# Shaping a minibinder against a Nif11 domain

The starting design is a 79-residue minibinder with three helices, set against a Nif11 domain-containing protein from Desulfovibrionaceae.

Target: MSIDDALAYMKRMREDPAFRTQVQALHDGDDQDAAWAFVKEQGYEFNFSEFLQAQQEDMESLTLATPQ

Starting design: SRVERQLERQIALQKGHVKVAEDLVAKASPKHLAAAERLLRLFEDIHQALKDLAAKVKREGMSDRSIERDVILIFVSHQ

The two are predicted to dock like this:
Amino acid sequence: MSIDDALAYMKRMREDPAFRTQVQALHDGDDQDAAWAFVKEQGYEFNFSEFLQAQQEDMESLTLATPQ
Amino acid sequence: SRVERQLERQIALQKGHVKVAEDLVAKASPKHLAAAERLLRLFEDIHQALKDLAAKVKREGMSDRSIERDVILIFVSHQ
Repeated sequence: MSIDDALAYMKRMREDPAFRTQVQALHDGDDQDAAWAFVKEQGYEFNFSEFLQAQQEDMESLTLATPQ
Repeated sequence: SRVERQLERQIALQKGHVKVAEDLVAKASPKHLAAAERLLRLFEDIHQALKDLAAKVKREGMSDRSIERDVILIFVSHQ
């Protein structure tokens, strides 16, 4: 459980279309916990605060990567 | 609650990201304008979704777990 796991998850969501598609399908399903159980099974374990911190780092990276 | 405060913090942070993206659009050369506009649209969509969730929380009440799930879903759906 760590910020590093949240960052790794976000990187895989960006870089692995099959993984992203599977996570989205699980989110769209009837079982509200299925996506998170799958993500944890894949080795990504993080809490809400760790996710939010990783998300803020992601936003900053996108801004810096945008050409001026 | 703590999760409600975290949501309000994320809304404020996202407003800041939108303002940075607006500045990028205002300064963009014609070559880079489309990329800056895509970033702005992304950040605006997330900001609006978080505000809509906060309104839903106030209107209906939501458990901390439900709020957490919906916040994560908002960010994940825009990855």

Binder helix 1 runs along the target from Phe48 to Gln68, helix 2 covers target Met59 to Pro67, and helix 3 meets the target's aromatic Tyr9, Trp36, Phe48 and Phe51. Nothing here has been made or tested, so all structures and outcomes are computed. Each candidate is compared with the parent sequence, the best design up to that point.

## Candidate 1

Q: How do V3W, F43A and R69I affect the modelled bound state?

A: It is strongly destabilised. Trp3 gains packing on target Phe48, and Ile69 moves from target Gln32 to His27 and Trp36. Ala43, however, gives up phenylalanine's cover of target Met59 and Leu62, plausibly the larger effect.

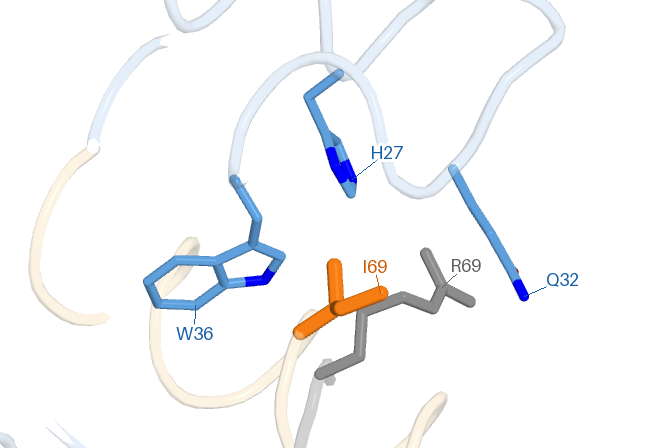
R69I beside target His27, Gln32 and Trp36, with the old side chain gray, the new orange and the target blue. Dashes in these pictures mark polar contacts in a single prediction; only those that persist from model to model count as bonds in the text.

## Candidate 2

Q: What do E68F and H78K do to predicted binding strength?

A: It is essentially unaffected. Phe68 reaches beyond target Phe48 to Trp36, Phe46 and Asn47, while Lys78 makes no lasting contact. The binder's Ile72 loses target Phe48, so the new ring may merely redistribute packing.

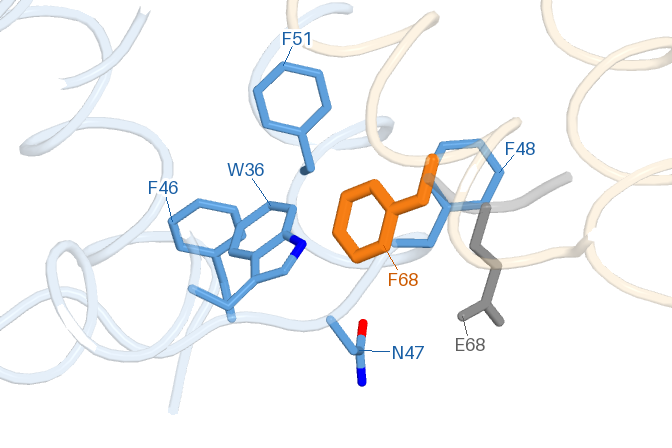
E68F with target Trp36, Phe46, Asn47, Phe48 and Phe51.

## Candidate 3

Q: Would the Q6E, A35G, L42A variant be expected to bind less well than its parent?

A: No, about as well. Glu6 still packs on target Phe48 and Leu52 but drops the hydrogen bond to Ser49. Shortening binder residues 35 and 42 removes contact with target Pro67 and a graze of Leu62. These contacts appear dispensable.

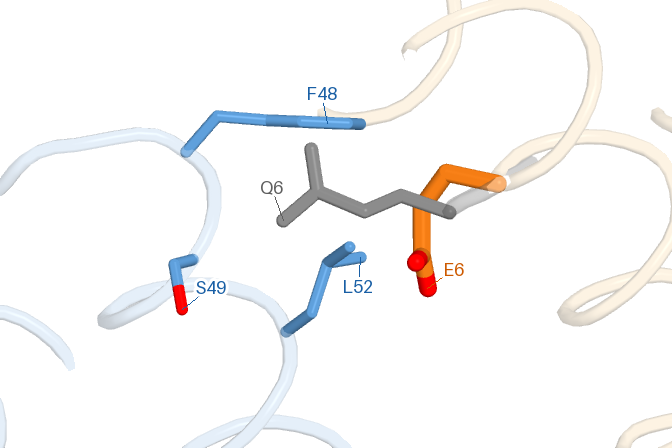
Q6E with target Phe48, Ser49 and Leu52.

## Candidate 4

Q: How do L42M and E68Y affect the modelled bound state?

A: It is destabilised. Tyr68 packs on target Phe48 as glutamate did, and Met42 still only brushes target Leu62. Neither adds a partner, while helix 1 loses hydrogen bonds to target Ser49 and Gln56.

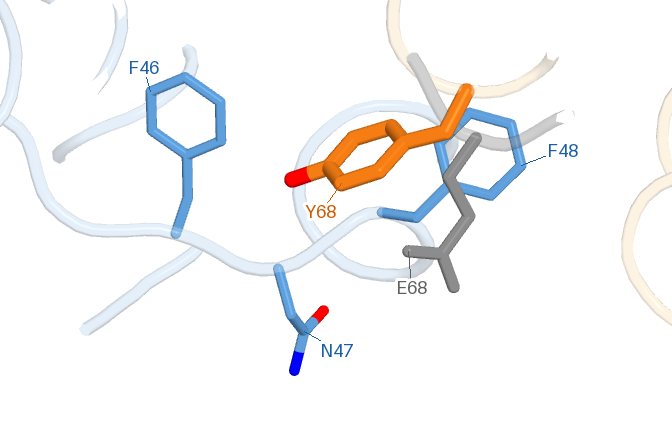
E68Y with target Phe46, Asn47 and Phe48.

## Candidate 5

Q: What do L13V and V71G do to predicted binding strength?

A: It falls sharply, and the binder cannot be placed reliably. In the parent, Leu13 rests on target Gln56 and Val71 on target Phe48. Glycine removes a side chain and tends to loosen helices, but without a trustworthy pose that explanation is tentative.

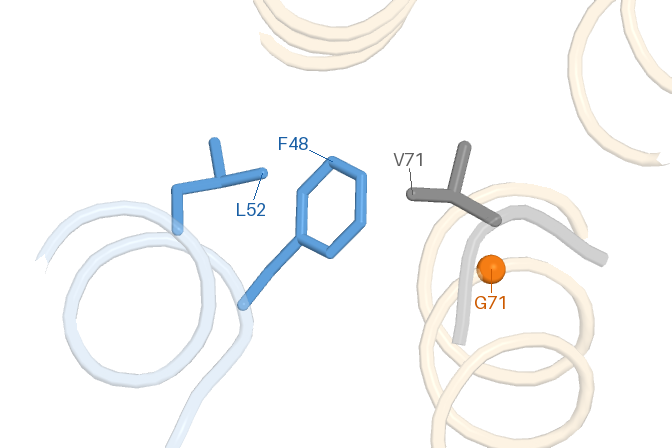
V71G with target Phe48 and Leu52.

## Candidate 6

Q: Would the L42Q, V76M variant be expected to bind less well than its parent?

A: No, about as well. The longer Met76 adds target Met10 and Met13 to Tyr9 and Phe51, while Gln42 stays marginal. Lost binder packing on target Met59 and Leu62 may offset the gain.

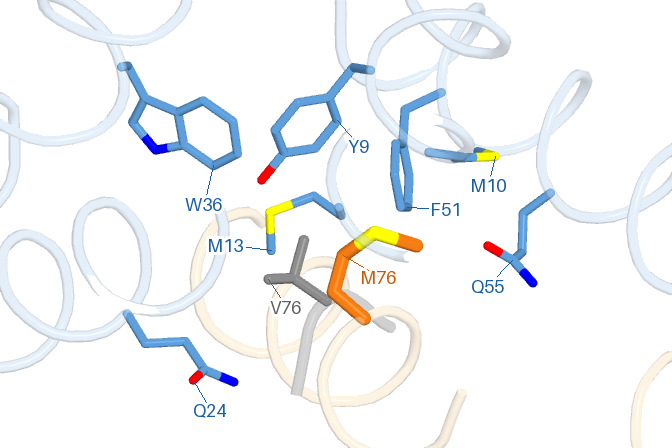
V76M with target Tyr9, Met10, Met13 and Phe51.

## Candidate 7

Q: How do I72T and V76S affect the modelled bound state?

A: It is practically unaltered. Thr72 keeps target Trp36 and Phe51 but loses Phe48. Ser76 gives up valine's contacts with target Arg20, Gln24 and Phe51, yet hydrogen-bonds to Tyr9 and packs on Met13, which may compensate.

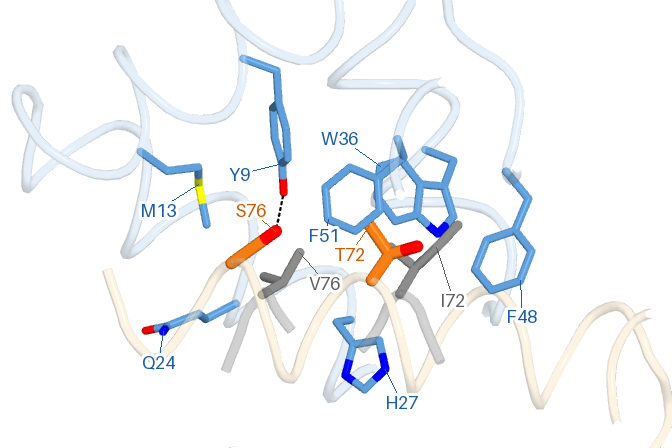
V76S and I72T with target Tyr9, Met13, Trp36, Phe48 and Phe51.

## Candidate 8

Q: What do Q14Y and P30G do to predicted binding strength?

A: It increases, and both swaps enter the parent sequence. The binder's Gln14 only grazed target Met59, whereas tyrosine packs against it and hydrogen-bonds to target Gln55, although helix 1 lets go of Gln56. Ring and hydroxyl suit this mixed surface, but Gly30, in a loop with no stable target contact, could contribute indirectly.

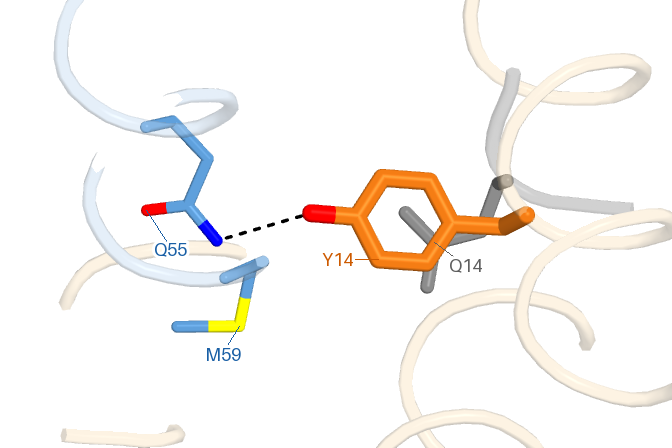
Q14Y with target Gln55 and Met59.

## Candidate 9

Q: Would the L13A, L39K variant be expected to bind less well than its parent?

A: Yes, far less well. Lys39 trades leucine's packing on target Leu62, Thr63 and Thr66 for a hydrogen bond to the Leu62 backbone. Ala13 loses only a faint touch on target Gln56, so a charge on that largely nonpolar patch is the likelier cause.

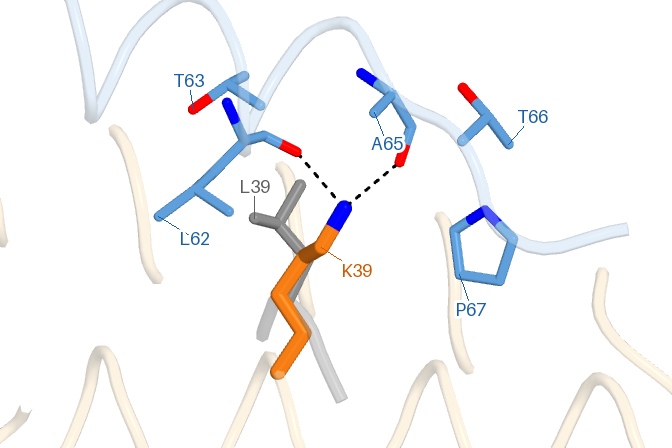
L39K with target Leu62, Thr63 and Thr66.

## Candidate 10

Q: How do L39K, I72W and F75M affect the modelled bound state?

A: It is greatly destabilised. Lys39 again loses target Thr63 and Thr66, and Met75 loses target Leu52. Trp72 leaves target Phe48, reaches His27, Ala35 and Val39, and hydrogen-bonds to Tyr9. Its bulk may shift the fit, though the lysine is equally suspect.

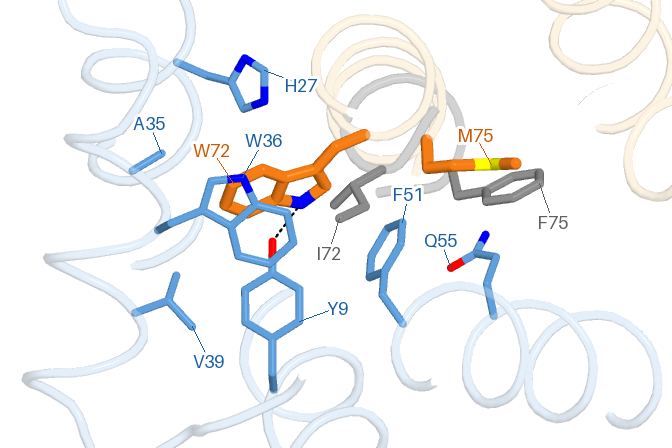
I72W and F75M with target Tyr9, His27, Trp36, Phe51 and Gln55.

## Candidate 11

Q: What do H17R and V76A do to predicted binding strength?

A: It increases, and both swaps carry forward. Arg17 lightly touches target Gln56, Met59 and Glu60, where histidine had no lasting contact. Ala76 keeps target Tyr9 and Met13 but releases Phe51 and Arg20. The smaller residue may let helix 3 settle, since binder Arg69 gains a salt bridge to target Asp33 and binder Asp70 a hydrogen bond to target His27.

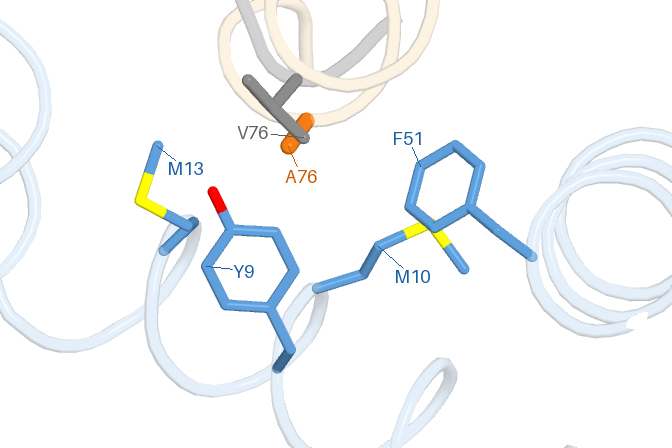
V76A with target Tyr9, Met10, Met13 and Phe51.

## Candidate 12

Q: Would the L42M, E68L variant be expected to bind less well than its parent?

A: Yes, much less well. Met42 packs more fully on target Met59 and Leu62, and Leu68 retains target Phe48. Binder Ile72 loses target Phe46, but the contacts hardly explain so large a drop.

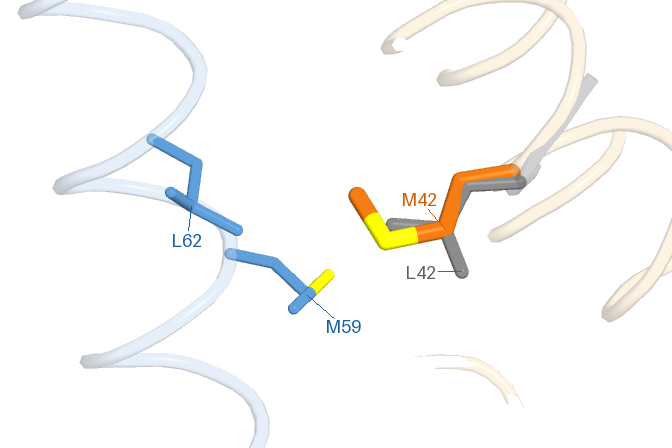
L42M with target Met59 and Leu62.

## Candidate 13

Q: How do L24K, F75M and A76S affect the modelled bound state?

A: It is stabilised, and all three join the parent sequence. Lys24 keeps leucine's packing on target Thr66 and Gln68 and adds hydrogen bonds to the Thr63 and Thr66 backbone, a natural job for its amine. Ser76 hydrogen-bonds to target Tyr9 and picks up Phe51, while Met75 preserves phenylalanine's contacts. The polar additions probably help, though none is tested alone.

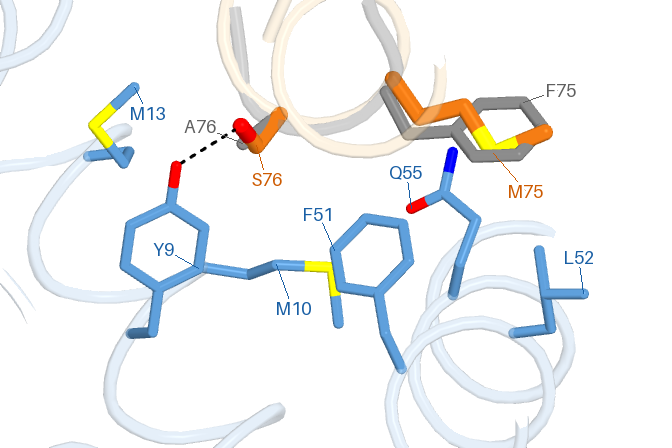
A76S and F75M with target Tyr9, Met13, Phe51, Leu52 and Gln55.

## Candidate 14

Q: What do Q6M, D70L and S77L do to predicted binding strength?

A: It decreases steeply. Met6 keeps glutamine's partners, and Leu77 turns light contact with target Met13, Arg20 and Gln24 into packing. Leu70 forfeits the hydrogen bond to target His27. Leucines may be poorly matched to this mostly polar rim.

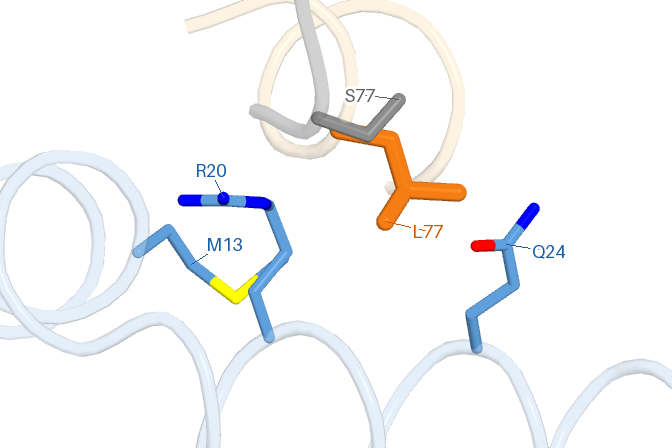
S77L with target Met13, Arg20 and Gln24.

## Candidate 15

Q: Would the H32R, I46V, I72V variant be expected to bind less well than its parent?

A: Yes, by a wide margin. Arg32 preserves histidine's contacts with target Pro67 and Gln68, and Val46 loses a graze of target Gln55. Val72 no longer reaches target Phe46, suggesting an underfilled pocket, although these modest changes leave the size of the drop unexplained.

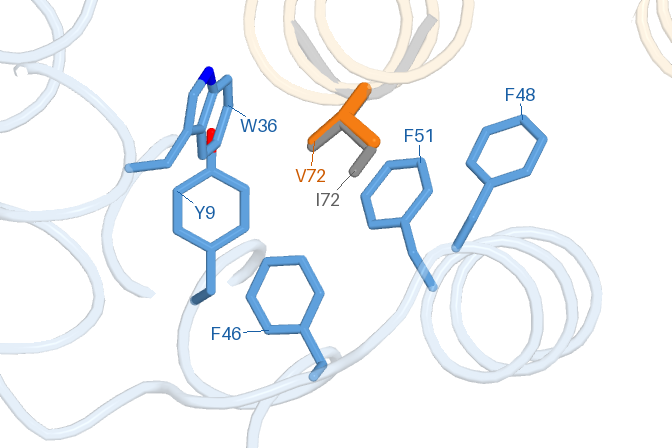
I72V with target Trp36, Phe46, Phe48 and Phe51.

## Candidate 16

Q: How do K24H, I72S and L73H affect the modelled bound state?

A: It is heavily destabilised. His24 loses lysine's hydrogen bonds to the target backbone, and little Ser72 loses target Phe46 and Phe48. His73 adds a hydrogen bond to target Gln24, apparently too little to make up for both.

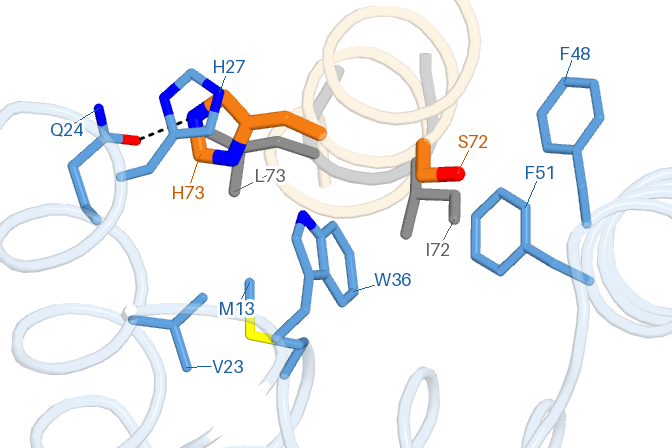
I72S and L73H with target Gln24, His27, Trp36, Phe48 and Phe51.

## Candidate 17

Q: What do V20F and I72L do to predicted binding strength?

A: It drops greatly. Phe20 packs on target Thr63, which valine only brushed, and may crowd out binder Lys24, which loses target Thr63 and Gln68. Leu72 loses target Phe48, hinting that branching matters as well as size.

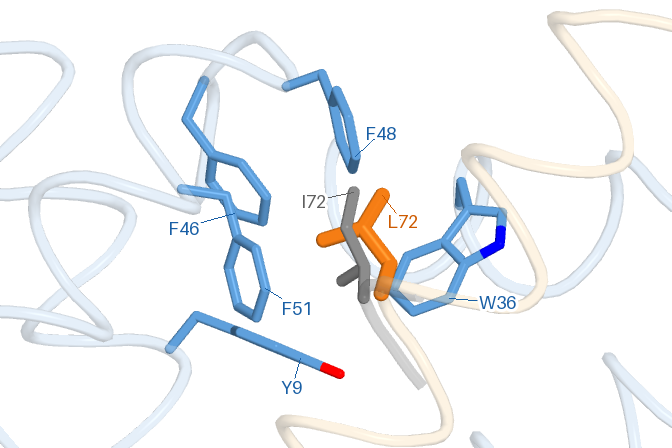
I72L with target Trp36, Phe46, Phe48 and Phe51.

## Candidate 18

Q: Would the L39F, S66R, I72E variant be expected to bind less well than its parent?

A: Yes, far less well. Glu72 loses target Trp36 and Phe46 and puts a charge among aromatic rings, which is probably costly. Arg66 replaces a hydrogen bond to target Gln32 with packing, and Phe39 exchanges target Thr66 for Thr63 as binder Lys24 loses much of its hold.

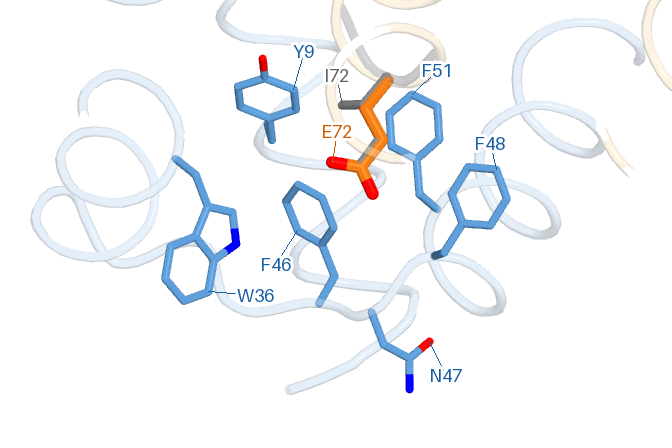
I72E with target Trp36, Phe46, Phe48 and Phe51.

## The resulting design

Candidate 13 is the best overall, with a confidently modelled interface and far better predicted binding than the start. It carries Q14Y, H17R, L24K, P30G, F75M and V76S.

Final design: SRVERQLERQIALYKGRVKVAEDKVAKASGKHLAAAERLLRLFEDIHQALKDLAAKVKREGMSDRSIERDVILIMSSHQ

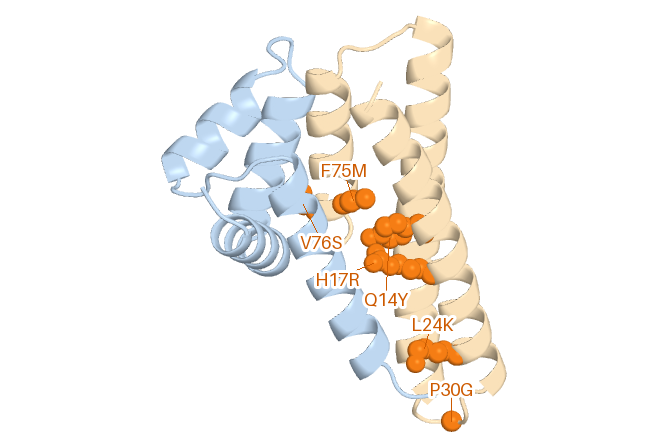
The final complex, target pale blue and binder pale orange, with side chains that differ from the start as orange spheres.

## What this target wants

The predictions favor nonpolar packing bordered by well-placed hydrogen bonds, though every candidate combines swaps, so individual roles are inferred.

On binder helix 3, they favor Ile72 among target Trp36, Phe46, Phe48 and Phe51, flanked by Val71 and by methionine or phenylalanine at 75. Only threonine replaces Ile72 without a predicted loss, and only alongside V76S. Position 76 accepts several side chains, with the best designs placing alanine or serine beside target Tyr9. Asp70 supplies a polar partner for target His27.

On helix 2, the predictions favor keeping Leu39 and Phe43 over target Met59 to Thr66. On helix 1, they favor Tyr14 for target Gln55, Arg17 along target Met59, and Lys24 for the target backbone at Thr63 and Thr66.

They argue against a charge at binder position 39 or 72, stripping the side chain at 43 or 71, crowding Lys24, and adding hydrophobic bulk at the rim simply to touch more of the target.